# Side-chain replacements in a minibinder against a ChsH2 OB-fold protein

A threonine on a β-strand, offering both its hydroxyl and its backbone for hydrogen bonds, marks the binding site on this target, a bacterial ChsH2 C-terminal OB-fold domain-containing protein. Hydrophobic strand residues and arginine-bearing loops lie around it. All structures and binding effects here are computed predictions, and experiments could show otherwise.

Target sequence: MPEARVQILRCGRCGTLDAGPRLLCPKCHAAAMEPREVDGAGKLLSWTIIRRAPARLRALQPYAVCVVDLDAGVRVTGRLQSIEGSFTPGARVRCVARESDVAIFTAEG

Starting 83-residue minibinder: SKNMNAIELFIIAVNFIRNIDPESEGYVFMAFAKVLASDDREEEKSYLRKIKTYLEKLKKKKSPEDALEIEMMIKMLEDYINS

The predicted pose of the binder on its target:
Amino acid sequence: MPEARVQILRCGRCGTLDAGPRLLCPKCHAAAMEPREVDGAGKLLSWTIIRRAPARLRALQPYAVCVVDLDAGVRVTGRLQSIEGSFTPGARVRCVARESDVAIFTAEG
Amino acid sequence: SKNMNAIELFIIAVNFIRNIDPESEGYVFMAFAKVLASDDREEEKSYLRKIKTYLEKLKKKKSPEDALEIEMMIKMLEDYINS
């Protein structure tokens, strides 16, 4: 199963992690947010399935947008690779790809 | 790439609002879900303008630092609406 890391921001001054985008650190307000890659494993917090998409998005239909609480201690929004699995809040998921800076997650089985 | 699609904009907006105003995350998430489910461009723009208006009101309640960040997000929405 392919694995991918997730790109986030880390404050160079205080170490606060943020999914981004941001100009200033949400904790200390320093203009020091730097890209970092973190492990893509975490827990699925929520998701929404989009079953009908306009023609320009047809290749992705159906798809789901999700919020994942990464083990690294930062929440990120991304997509689920497939909606055909059974998902529950707290299910283990893992990042398997990034497309245009969007993390794509699947169930850890 | 500077050609952002609606899914990317949604993801950016939800990630953005989470640390600016956690109480707004649910609203932003669901409002953007309606953007993504829109059948035509005018409906899409209508929901995006509602999100923009929401952020304009939020900006007025926030510190100068957070207002700067919110203004950046508003600009991204405007650029998408006008694209």

Each round makes replacements in the binder that is currently the running best, and is judged against it.

## Contacts with the strands and the arginine loop

Round 1 combines I11→Q and L36→I. Binder I11 rests on target T77, G78 and V102, and binder L36 on target I50. After these replacements, the binder is predicted to bind far more loosely. No reliable pose emerges, possibly because a polar amide suits the I11 patch poorly.

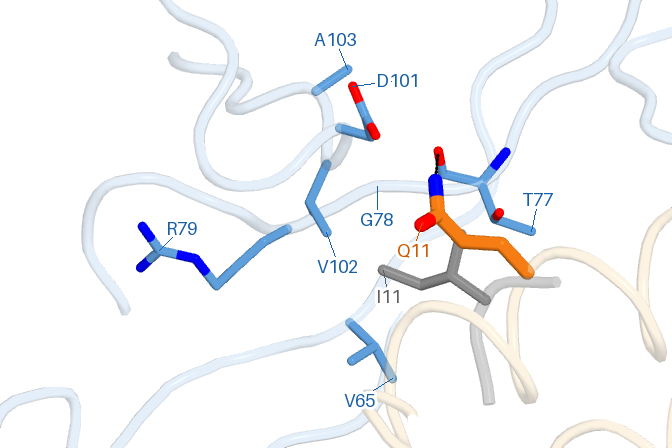
I11→Q near target T77, G78 and V102, with the old side chain gray, the new one orange and target residues blue. Dashes in these pictures mark polar contacts in a single prediction; the text follows the consensus of the predictions, so the two can differ.

Round 2 makes L36→I alone, beside target I50. This binder is predicted to be comparable to the running best and is not kept. The isoleucine touches target I50 and Y63, and its tolerance implicates I11→Q in round 1.

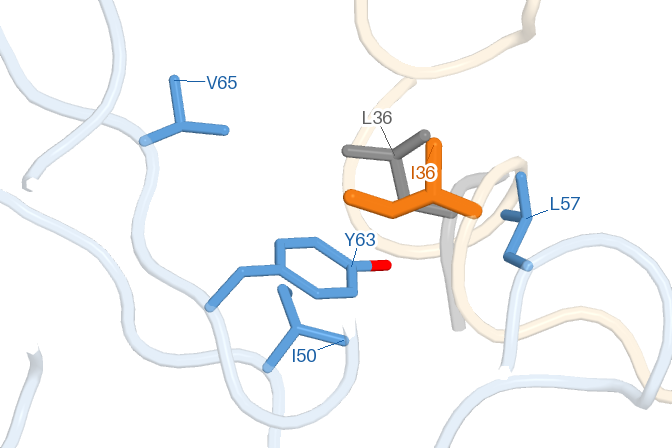
L36→I near target I50 and Y63.

Round 3 pairs N15→W with L36→K. Binder N15 touches target A19 and hydrogen-bonds to the side chain and backbone of target T77, while L36 meets target I50. The predicted change in binding is a large decrease. The complex cannot be placed confidently; lost hydrogen bonds, added bulk or charge beside a hydrophobic residue could each contribute.

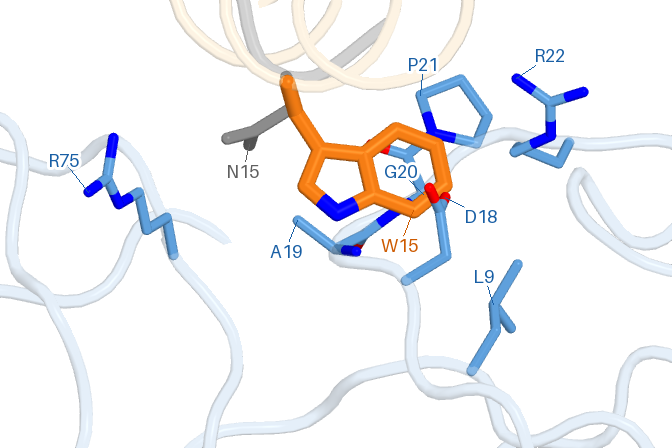
N15→W laid onto the earlier design's pose, near target A19, G20 and R75.

Round 4 makes E44→D, shortening a residue that forms a salt bridge with target R56. In this binder, the replacement is a predicted setback for binding. The pose is uncertain, so contacts cannot establish why.

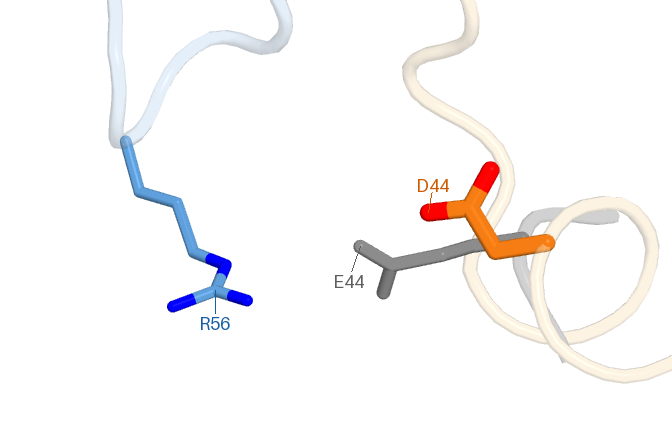
E44→D beside target R56.

Round 5 combines F10→M, at a contact with target V65, and E44→S, at that same salt bridge. Afterwards the binder is expected to bind about as before, and the starting design stays. M10 meets target I50, S44 has no stable partner, and several other contacts shift. The bridge appears dispensable, at least alongside M10.

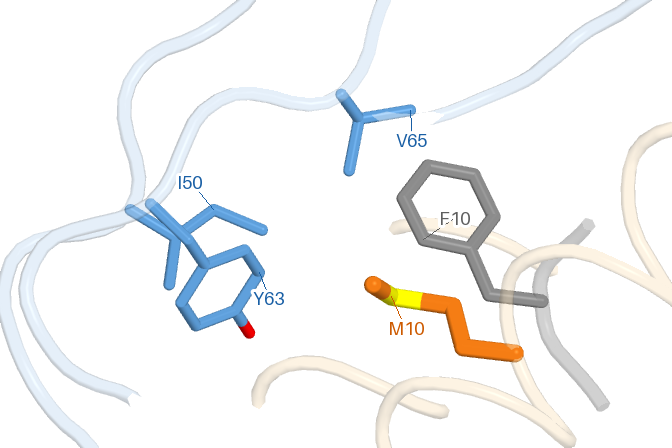
F10→M near target I50, Y63 and V65.

## The proline-bearing loop and the strand face

Round 6 introduces F16→S and A37→S. Binder F16 only grazes target G20, P21 and R22, and A37 grazes target R52. This variant is predicted to bind more strongly than the running best and takes its place. S16 hydrogen-bonds to the target P21 backbone, S37 remains peripheral, and binder D66 gains a salt bridge with target R22. Trading an underused ring for a hydrogen bond plausibly helps, though neither replacement is tested alone.

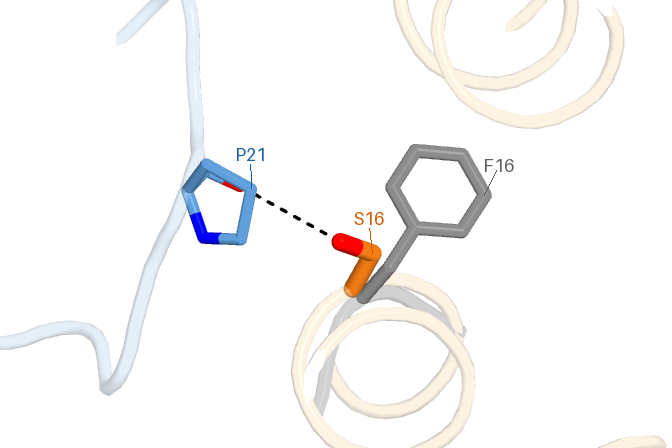
F16→S beside target P21.

Round 7 makes E8→G and N19→I. Binder E8 lies against target S100, while N19 hydrogen-bonds to target D18 and touches target P26. Computed binding decreases sharply. G8 loses steady contact, I19 retains only the packing, and the new S16 and D66 interactions disappear. Isoleucine cannot donate a side-chain hydrogen bond, and glycine may also loosen helix 1.

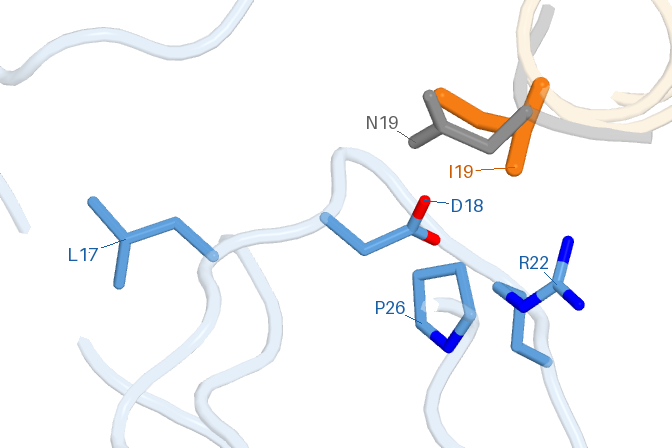
N19→I near target D18, R22 and P26.

Round 8 combines E25→I and F29→L in helix 2. E25 brushes target V67, whereas F29 covers target T48, V65 and V67. The pair is a large setback for modelled binding. No dependable pose results; leucine may be too small for the surface the ring covers.

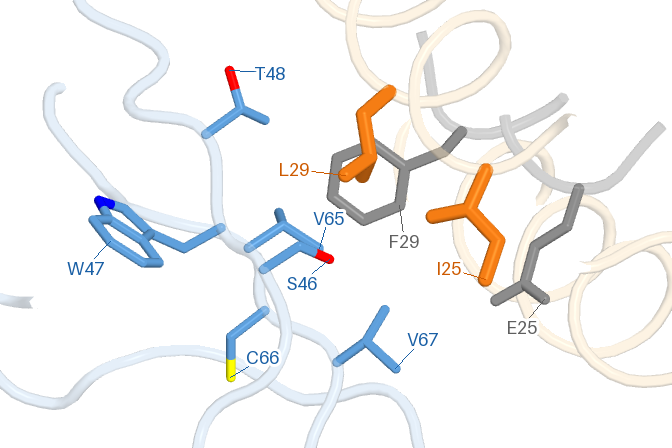
F29→L and E25→I near target T48, V65 and V67.

Round 9 repeats F29→L, now with N5→D at a loop position lacking a steady target partner. After both replacements, the binder is expected to bind much more loosely. Neither new residue holds a contact. Two poor results sharing L29 suggest that this strand face needs a larger side chain.

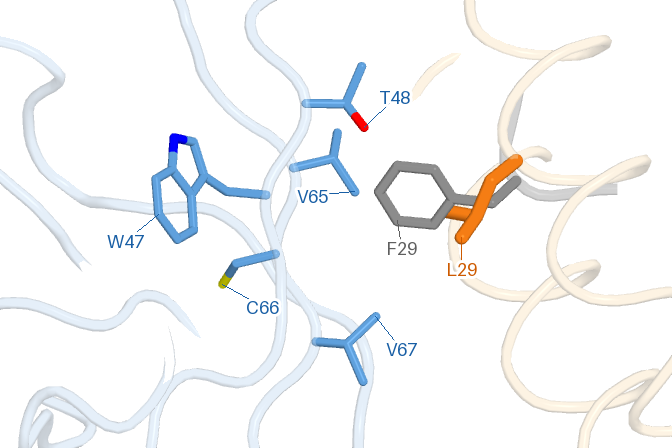
F29→L near target T48, V65 and V67.

Round 10 pairs V14→F with E69→S. Binder V14 touches target T77, while E69 lies against target R22 and L23 and hydrogen-bonds to the backbone of target L23 and L24. The variant is predicted to be far weaker than the running best. Its placement is unresolved; serine may fall short of the loop backbone, or phenylalanine may crowd the strand.

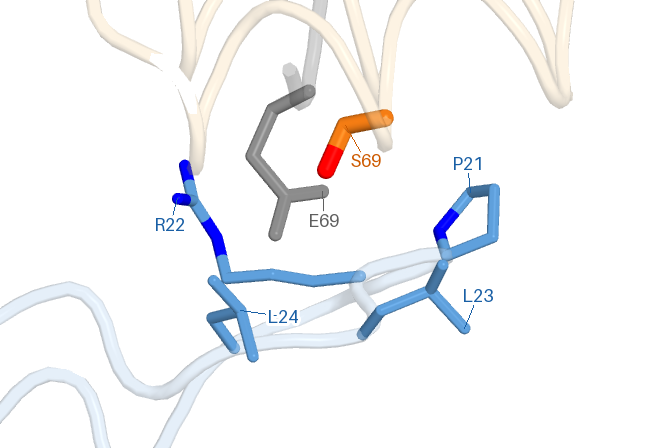
E69→S near target R22, L23 and L24.

Round 11 makes A33→Y and M72→I. Binder A33 scarcely reaches target T48 and I50, and M72 lightly touches target L23. The expected change in binding is a large decrease. Y33 and I72 do settle against target I50 and L23, respectively, but binder I7 loses target R79 and binder F29 loses target V67. The new packing may displace established contacts.

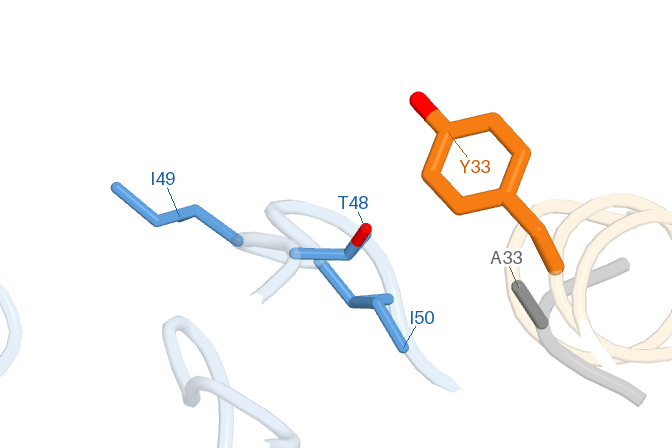
A33→Y near target T48, I49 and I50.

Round 12 combines N15→R, at the hydrogen bonds to target T77, with L68→V, at a contact with target L23 and L24. Together they are a major predicted setback for binding. No trustworthy pose is found. Arginine may be too long to reproduce the asparagine's bonds, and valine too short for the leucine pair.

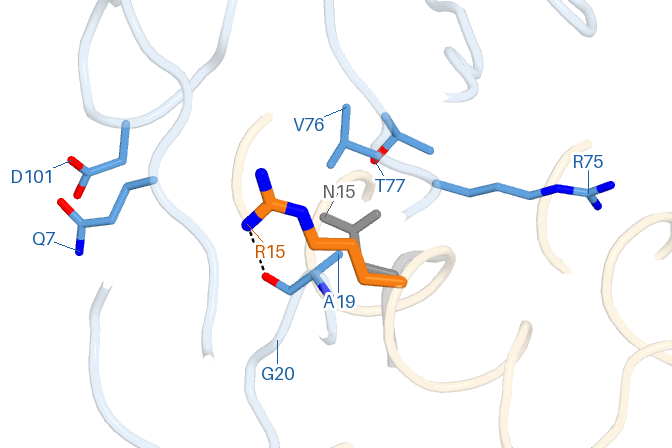
N15→R near target A19, R75 and T77.

Round 13 makes I12→K alone, where the binder leans on target P21. After this replacement, the binder is predicted to bind more tightly, and K12 is carried forward. Lysine preserves the proline contact, while target R22 gains a backbone hydrogen bond with binder N19 and a salt bridge with binder E69. Lysine's methylenes can pack while its charge stays solvated, but the benefit may be indirect.

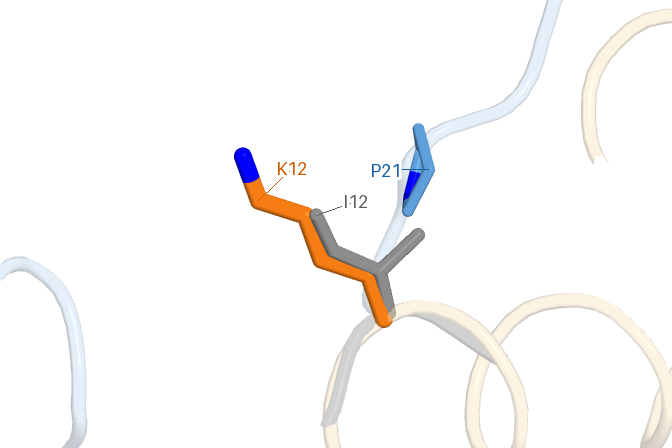
I12→K beside target P21.

Round 14 introduces N19→S and F29→W. Binder N19 engages target D18, R22 and P26, and F29 covers target T48, V65 and V67. This binder is predicted to be stronger than the running best, and both replacements are kept. S19 hydrogen-bonds to target D18 and R22. W29 retains the ring's contacts, adds target C66 and T77, and hydrogen-bonds to target T48. The broader indole seems well suited here, although the two contributions cannot be separated.

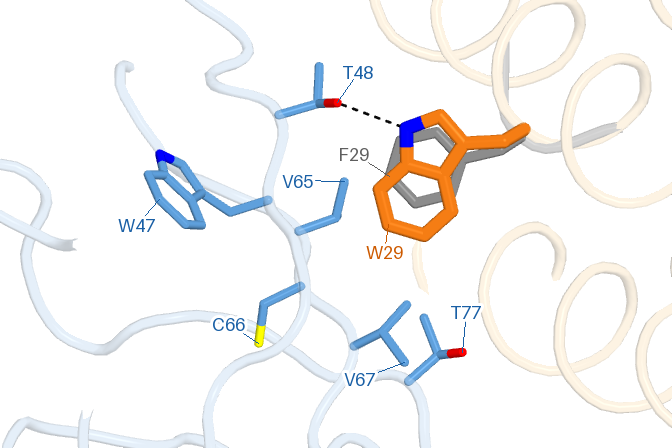
F29→W near target T48, V65, C66, V67 and T77.

## The central threonine and the flanking loops

Round 15 pairs E8→Q with N15→A. Binder E8 touches target S100 near the like-charged target D101, and N15 bonds to target T77. The predicted change in binding is a decrease. Q8 gains a hydrogen bond to the target S100 backbone, but A15 merely skims target A19 and G20, and binder S16 and R18 lose their bonds to the target backbone. Removing the asparagine probably outweighs any relief of charge repulsion.

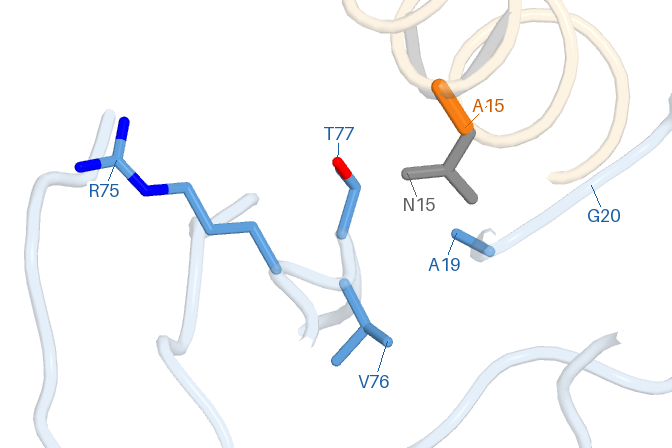
N15→A near target A19, G20 and T77.

Round 16 makes S38→T in a binder loop that just reaches target P54 and R56. The replacement is predicted to be neutral for binding and is not adopted. T38 forms a backbone hydrogen bond with target R56, and binder D39 bonds to the target A55 backbone. Such peripheral bonds may gain little over bonds to water.

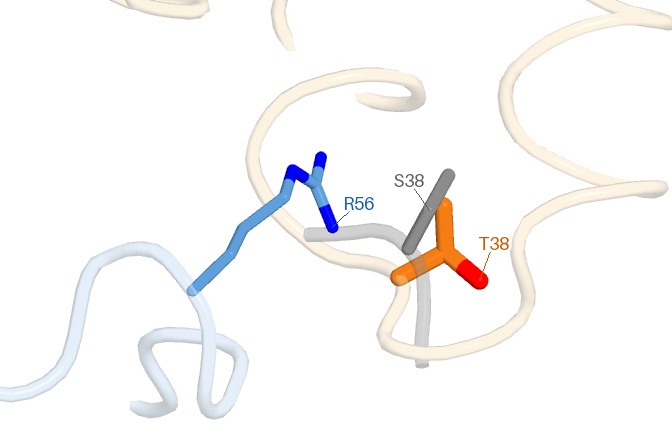
S38→T beside target R56.

Round 17 combines I11→Y and E69→R. Binder I11 sits on target T77, G78 and V102, and E69 holds the backbone of target L23 and L24. After these replacements, the binder is expected to bind far more loosely. No convincing pose remains. Tyrosine may overfill its site, and arginine would place a positive hydrogen-bond donor where an acceptor fits, beside target R22.

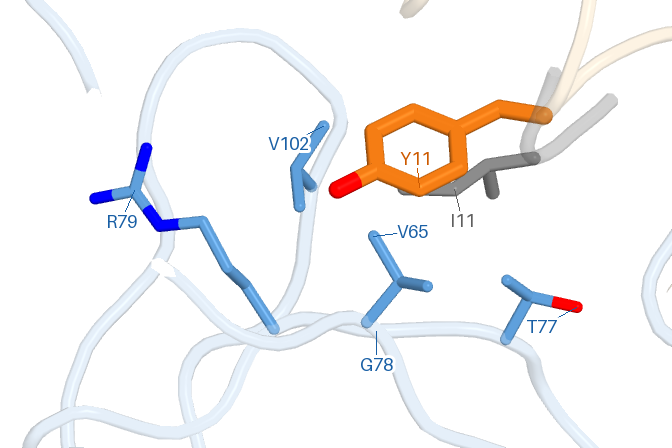
I11→Y near target T77, G78 and V102.

## The whole interface

The overall best is the round 14 design, carrying I12→K, F16→S, N19→S, F29→W and A37→S. It is predicted to bind far better than the start, with a confidently modelled interface.

Final sequence: SKNMNAIELFIKAVNSIRSIDPESEGYVWMAFAKVLSSDDREEEKSYLRKIKTYLEKLKKKKSPEDALEIEMMIKMLEDYINS

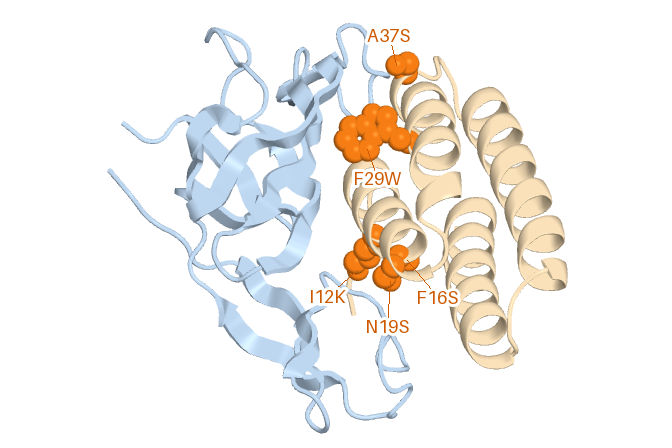
The final complex, with the target pale blue, the binder pale orange and side chains that differ from the start as orange spheres.

On the target's strands, the predictions favor an aliphatic isoleucine at binder position 11, an asparagine at 15 to hydrogen-bond with target T77, and a large aromatic at 29 over target T48, V65 and V67. Along target D18 to L24, they favor lysine at binder position 12, small hydrogen-bonding residues at 16 and 19, and glutamate at 69 to engage the loop backbone. Binder positions 36 and 38 tolerate conservative replacements.

The predictions disfavor polar or bulky residues at binder position 11, loss of N15 or E69, leucine at 29, isoleucine at 19, aspartate at 44, and extra packing that costs existing contacts. Most of these preferences are inferred from paired replacements, so individual contributions remain uncertain.